# Exploring a minibinder interface with a Microbacteriaceae ester cyclase

The starting design is a 65-residue minibinder that lays two helices and their connecting loop across the strands of a Microbacteriaceae ester cyclase.

Target sequence: MGHEQVVLDFMDDVLNNHNPANAGKYLTEGMAWHGGTVGTVAGRDNVAGLMGAVVGAIPDLHAELQDMAVQDDKVVVRLVVTGTLQGDLLGVTGTGQAVRWDAIDYYRLEDGLIAEEWAGEDFTAFLNTSGAYRAPWIQ

Starting binder: QDVPEIFQKYENGYYKFMEDVLKNGKFDPKEIEKFFKDYNKMTAKFFKYLMQGMSDEEFKESLKQ

Predicted starting complex, target first:
């Protein structure tokens, strides 16, 4: 199975079919997830918990693949993420508002599993579409 | 430079990177890792400013590292 297919299967099962309990089967034990807002989340179970928090807050979450590249053990994906914010996430109260943000995620694989991820979520777009912050340069 | 201009410049840099990162189906792992380190560090500062009651002055000071 190619490195890109592991990432695609993870996204499809965990995010787009809303099975965050399955996250661990795609991850190495020492998985490291690097984000901006929460920093680094380390360990398979902790990263799986992060996925559960996101899918739980946005139960209809959909990550639509826009572009993808693979080089050796590295995968880059560009996504548009949409959904309905029903729970609290990143200090924003979910009231059923529609959310949309662009994302670019960078993965390193090890032995057919995701070992490391750098998550580049457009946090401003999440805040703007959720109503938590109105960016003056965005309508 | 005021705070909204700092945010806009940062956001424009993000979308420029997104547009360019997969050009011709190739990427440089070292350049992309540096971008993510810089971007994620800046995102953390924006999060504190926007969501945790940081003043404009405190935010500008935090940009000095």
């Amino acid at each position: 199975m190619g490195h890109e297919q592991v990432v695609l299967d993870f996204m499809d099962d965990v995010l787009n079919n809303h099975n965050p309990a399955n996250a661990g089967k795609y991850l190495t034990e020492g998985m490291a997830w690097h984000g901006g807002t929460v920093g680094t989340v380390a360990g398979r179970d902790n990263v799986a918990g992060l996925m559960g928090a996101v899918v739980g807050a946005i139960p209809d979450l959909h990550a639509e693949l826009q572009d993808m590249a693979v080089q050796d053990d590295k995968v880059v994906v560009r996504l548009v993420v949409t959904g309905t914010l029903q729970g609290d996430l990143l200090g924003v109260t979910g009231t059923g508002q529609a959310v949309r943000w662009d994302a670019i995620d960078y993965y390193r694989l090890e032995d057919g599993l995701i070992a490391e991820e750098w998550a580049g979520e457009d946090f401003t777009a999440f805040l703007n579409t959720s109503g938590a912050y109105r960016a003056p340069w965005i309508q | 430079q005021d705070v909204p201009e700092i945010f806009q410049k940062y956001e424009n840099g993000y979308y420029k990177f997104m547009e360019d990162v997969l050009k011709n189906g190739k990427f440089d792992p070292k350049e992309i890792e540096k971008f993510f380190k810089d971007y994620n560090k800046m995102t953390a500062k924006f999060f504190k400013y926007l969501m945790q009651g940081m003043s404009d002055e405190e935010f500008k000071e935090s940009l000095k590292q």

On helix 1, binder Y14 and Y15 sit by target D102, I104 and D122. In the loop, binder F27 rests among target A69, Q71, V76 and Y106. On helix 2, binder F36 covers target Y106 and W118, while binder F47 reaches target L90 and F123.

All structures and binding changes here come from computation, with no measurement to confirm them. Each trial makes replacements in the reference, the best binder so far.

## Trial 1: E11A, F27P, I32R, F36N

What do these four replacements do together?

Prediction: Computed binding goes down sharply, and the binder cannot be placed reliably. Positions 27, 32 and 36 all offer hydrophobic side chains to target Y106 in the reference, so disrupting that cluster is a plausible cause.

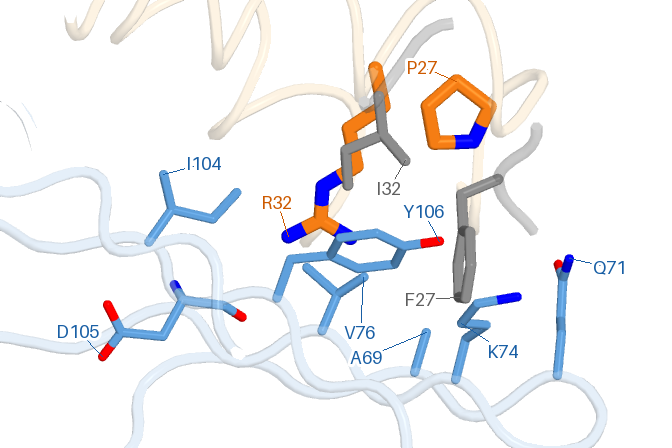
F27P and I32R are overlaid on the earlier pose near target Q71, V76 and Y106, with old side chains gray, new ones orange and target residues blue. Dashes in these pictures mark polar contacts in a single prediction; the description keeps to bonds found in a majority of the models.

## Trial 2: F7Y, Y15F, I32Y, F47Y

What happens when three tyrosines arrive and one leaves?

Prediction: A large predicted loss, with no dependable pose. Y15F removes the hydroxyl that hydrogen-bonds to target D102 and D122, while three hydrophobic contacts acquire polar groups. Their effects cannot be separated.

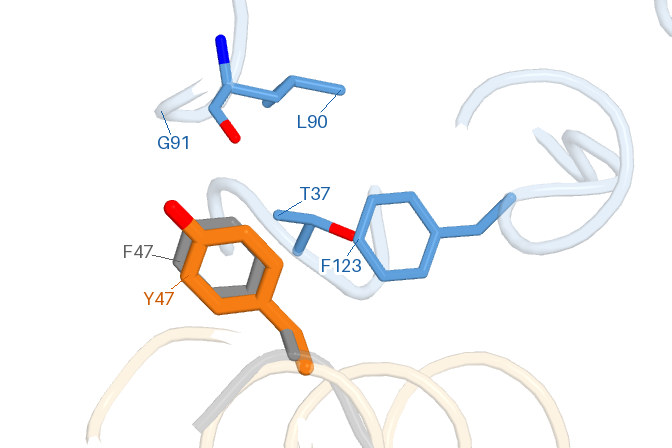
F47Y is shown beside target T37, L90 and F123.

## Trial 3: F27K

How does lysine fare in the loop?

Prediction: F27K is predicted to bind far more weakly, and its placement is uncertain. A flexible, charged chain probably cannot replace the ring nestled against target A69, V76 and Y106.

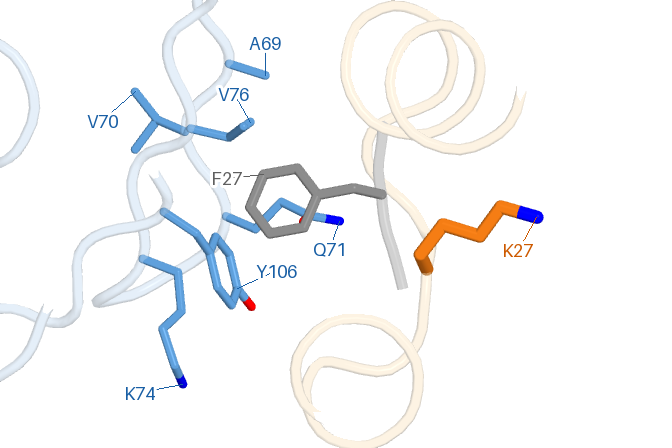
F27K is shown among target A69, Q71, V76 and Y106.

## Trial 4: Y14F, L22M

What follows from this pair on helix 1?

Prediction: Computed binding goes up, and both replacements enter the reference. Binder F14 gives up hydrogen bonds to the backbone of target D102, I104 and G120, but packs more broadly, adding target A103 and E121. Binder M22 trades target M68 for V77 and R78. Better nonpolar fit may outweigh the lost bonds, though neither replacement is tested alone.

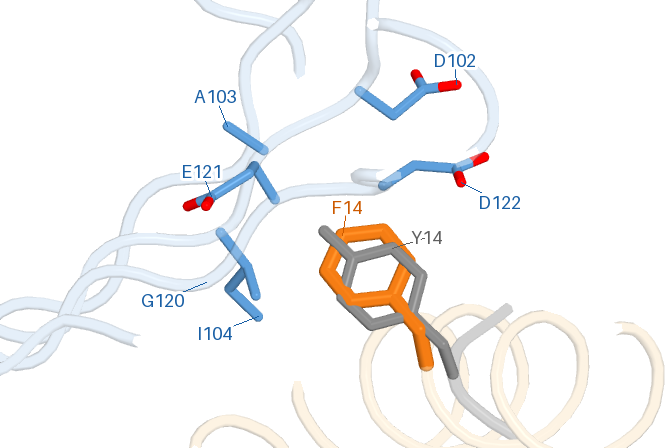
Y14F is shown with target D102, I104, G120 and D122.

## Trial 5: I32L, F36L

What do two leucines on helix 2 do?

Prediction: Computed binding holds about level, so the reference stays. Binder L36 keeps target Y106 and W118 but loses I104, A119 and G120. Binder L32 adds target V76, which may compensate.

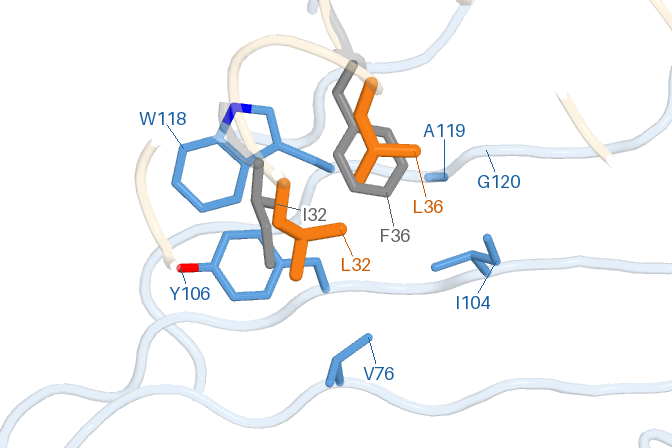
F36L and I32L are shown near target V76, Y106 and W118.

## Trial 6: F7L

How does leucine compare with phenylalanine at position 7?

Prediction: F7L brings a predicted gain and joins the reference. Both side chains touch target Y133 and W137, so the contacts offer no clear explanation. Leucine may simply fit those rings more comfortably.

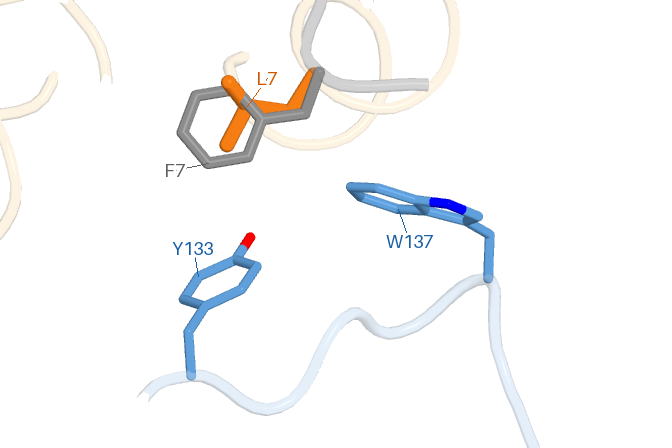
F7L is shown beside target Y133 and W137.

## Trial 7: E19D

Does shortening this acidic side chain matter?

Prediction: E19D is computed to be neutral and is not kept. Neither side chain makes lasting contact with the target.

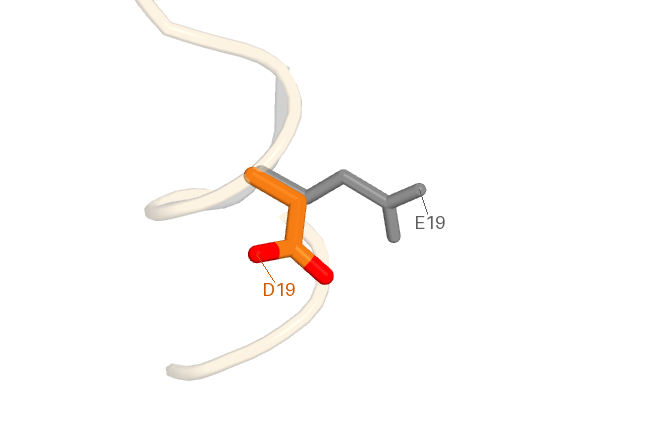
E19D is shown with no target residue close enough to draw.

## Trial 8: M22L, F47H

What comes of restoring leucine and adding histidine?

Prediction: Computed binding is essentially unchanged, and the reference stands. Binder L22 still meets target D67 and V76. Binder H47 preserves the old ring's contacts and adds a hydrogen bond to the backbone of target L90, perhaps offset by the cost of burying a polar group.

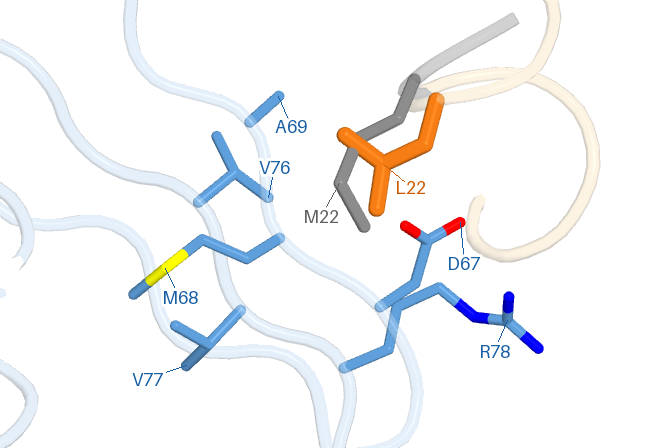
M22L is shown with target D67, A69, V76 and R78.

## Trial 9: K26V

What does removing this loop charge do?

Prediction: K26V leaves predicted binding about the same and is set aside. Lysine and valine each only graze target Q71.

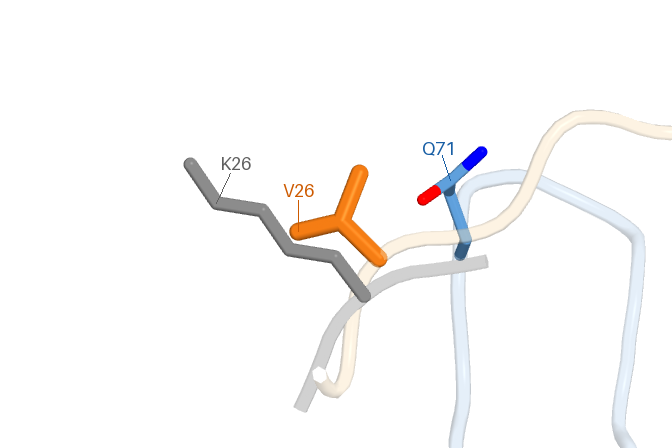
K26V is shown near target Q71.

## Trial 10: L7V, Y15F, T43R, F47L

How do these replacements across both helices fare?

Prediction: The set is computed to be unfavorable and is dropped. Binder F15 cannot hydrogen-bond to target D102 and D122. Binder V7, R43 and L47 lose target Y133, G36 and L90, respectively. Any of these losses could contribute.

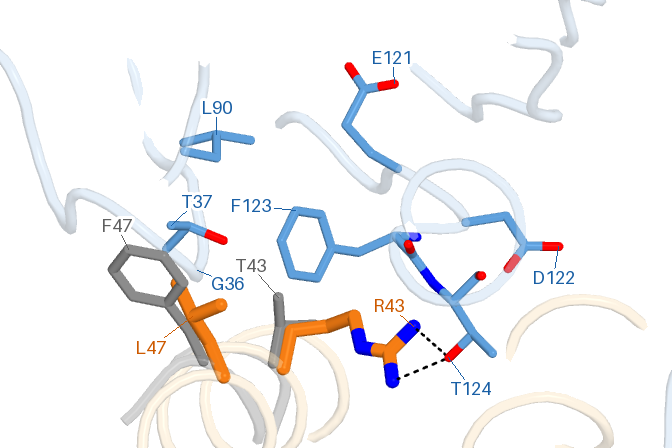
T43R and F47L are shown near target G36, T37, L90 and F123.

## Trial 11: F36W, Y39Q

What if one ring grows and another is removed?

Prediction: Computed binding goes down steeply, leaving the reference in place. Binder W36 gains hydrogen bonds to the backbone of target W118 and A119 but leaves target Y106. Binder Q39 loses tyrosine's packing and backbone hydrogen bond at target E121. That loss, tryptophan's bulk or both may be responsible.

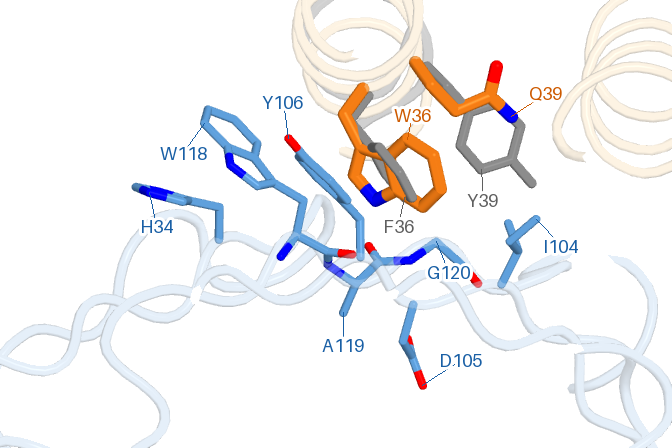
F36W and Y39Q are shown with target Y106, W118, A119 and G120.

## Trial 12: F17L, E33L

How does one new leucine on each helix affect binding?

Prediction: The pair gives a predicted loss and is not kept. Binder L17 packs more closely against target I104, and binder L33 adds target Y106, so local contacts do not explain the result. Elsewhere, binder F46 loses target F123.

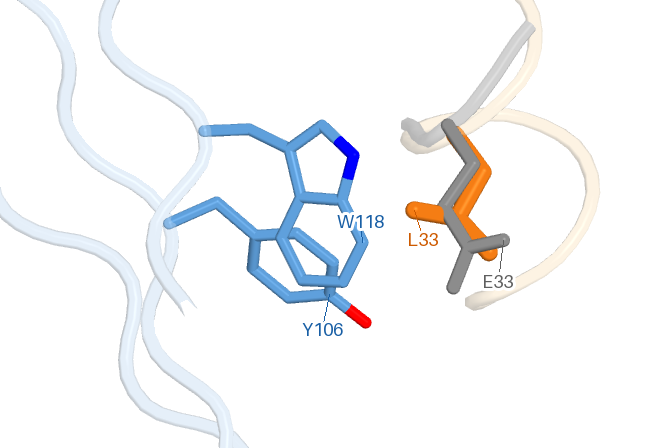
E33L is shown beside target Y106 and W118.

## Trial 13: Y15M, V21A

What do methionine and alanine do on helix 1?

Prediction: This variant is predicted to bind much more weakly and is discarded. Binder M15 only brushes target D102 and D122, where tyrosine forms hydrogen bonds. Binder A21 loses an already faint contact with target V76 and I104. Position 15 seems the likelier cause, but it is not isolated.

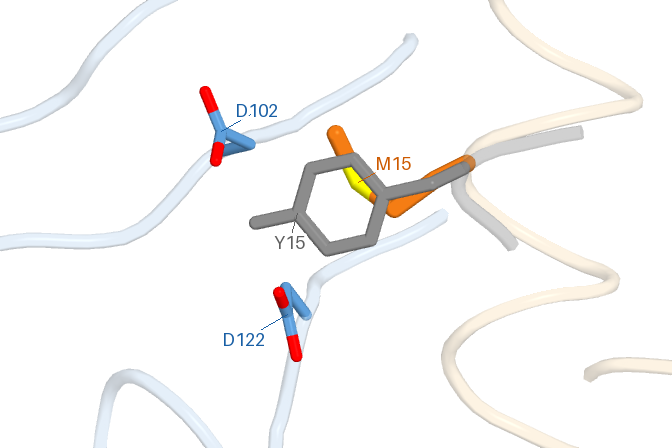
Y15M is shown with target D102 and D122.

## Trial 14: Q8Y, Y15H, M18V, F27Y

What results from changing helix 1 and the loop together?

Prediction: Computed binding goes down, and the reference stays. Binder H15 hydrogen-bonds to target D122 but no longer to target D102, which binder V18 also leaves. Binder Y27 loses target A69, V70 and K74, while binder Y8 keeps target W137. Thinner contact at two patches may explain the decline.

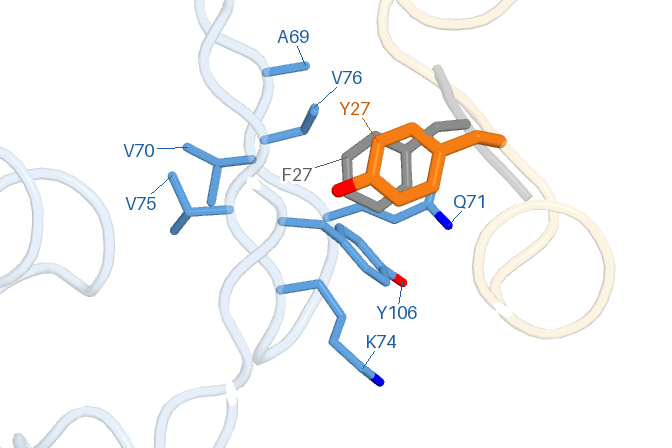
F27Y is shown among target A69, Q71, V76 and Y106.

## Trial 15: F47Y

Does a hydroxyl on this ring matter?

Prediction: F47Y makes no appreciable predicted difference and is not adopted. Both rings lie against target T37, L90 and F123. This suggests that F47Y alone does not account for trial 2.

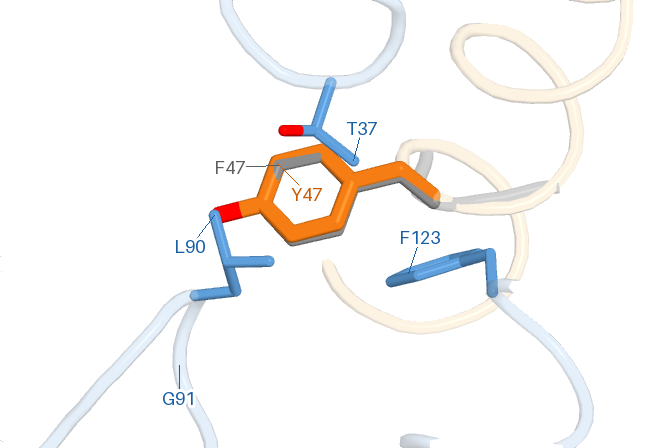
F47Y is shown with target T37, L90 and F123.

## Trial 16: Q8E, M22V

What do an added charge and a shorter side chain do?

Prediction: Computed binding stays roughly level, and the reference is retained. Binder E8 keeps target W137. Binder V22 loses target D67, M68 and V76, holding only A69, which suggests that broad contact here is dispensable.

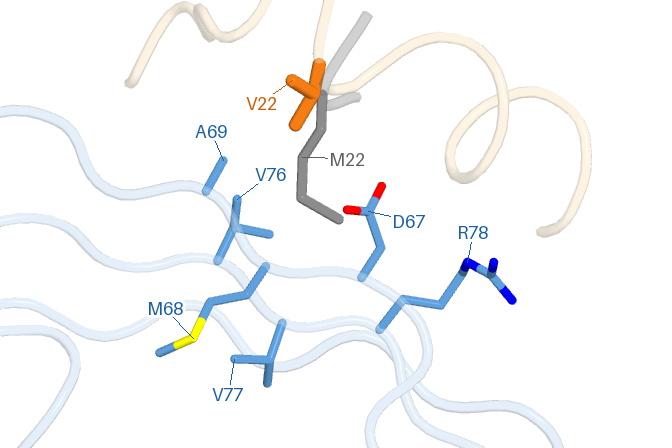
M22V is shown near target D67, M68, A69 and V76.

## Trial 17: F27W, K37N, F47H, M51F

What results from changing the loop and helix 2 together?

Prediction: The combination is computed to be favorable and becomes the reference. Binder W27 keeps phenylalanine's contacts and adds a hydrogen bond to target Y106. Binder H47 again bonds to the backbone of target L90, binder F51 adds target L127, and binder N37 just skims target W118. The larger rings may help, but no single replacement can take the credit.

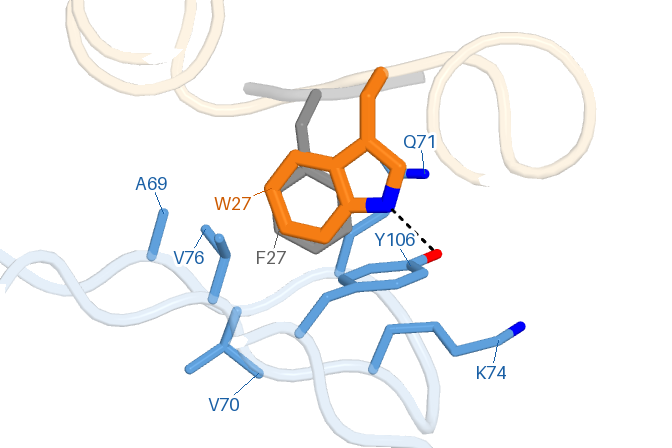
F27W is shown among target A69, Q71, V76 and Y106.

## The resulting design: F7L, Y14F, L22M, F27W, K37N, F47H, M51F

The best design combines trials 4, 6 and 17. Its interface is modelled with confidence, and it is predicted to bind far more tightly than the start.

Final binder: QDVPEILQKYENGFYKFMEDVMKNGKWDPKEIEKFFNDYNKMTAKFHKYLFQGMSDEEFKESLKQ

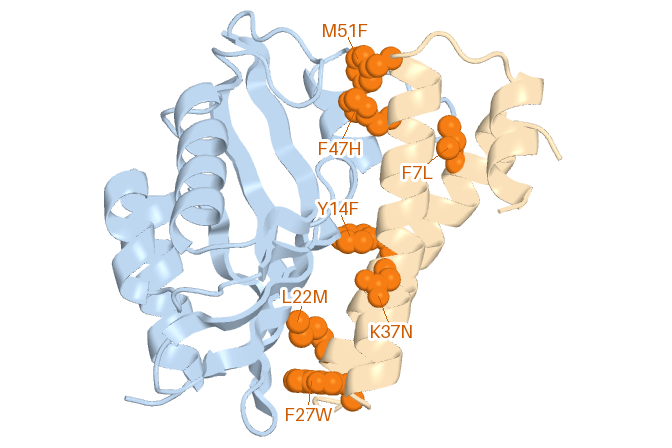
The final complex shows the target in pale blue and the binder in pale orange, with side chains that differ from the start as orange spheres.

## What this target wants

The predictions favor hydrophobic packing across the target's strands, supported by well-placed hydrogen bonds. Binder position 27 suits phenylalanine or tryptophan against target V76 and Y106. Position 15 appears to need tyrosine, whose hydroxyl reaches both target D102 and D122: every variant replacing it loses computed binding, although each carries other replacements too.

Leucine is favored at binder position 7, and phenylalanine at 14 is favored alongside methionine at 22. Phenylalanine or leucine at 36 and tyrosine at 39 are the best-supported choices along helix 2. Positions 19, 22 and 26 tolerate the alternatives tried, and 47 accepts phenylalanine, tyrosine or histidine.

The predictions argue against lysine at binder position 27 and, less directly, against polar replacements in the cluster at 32 and 36 or removal of the tyrosines at 15 and 39. An added contact or hydrogen bond does not by itself ensure a predicted gain.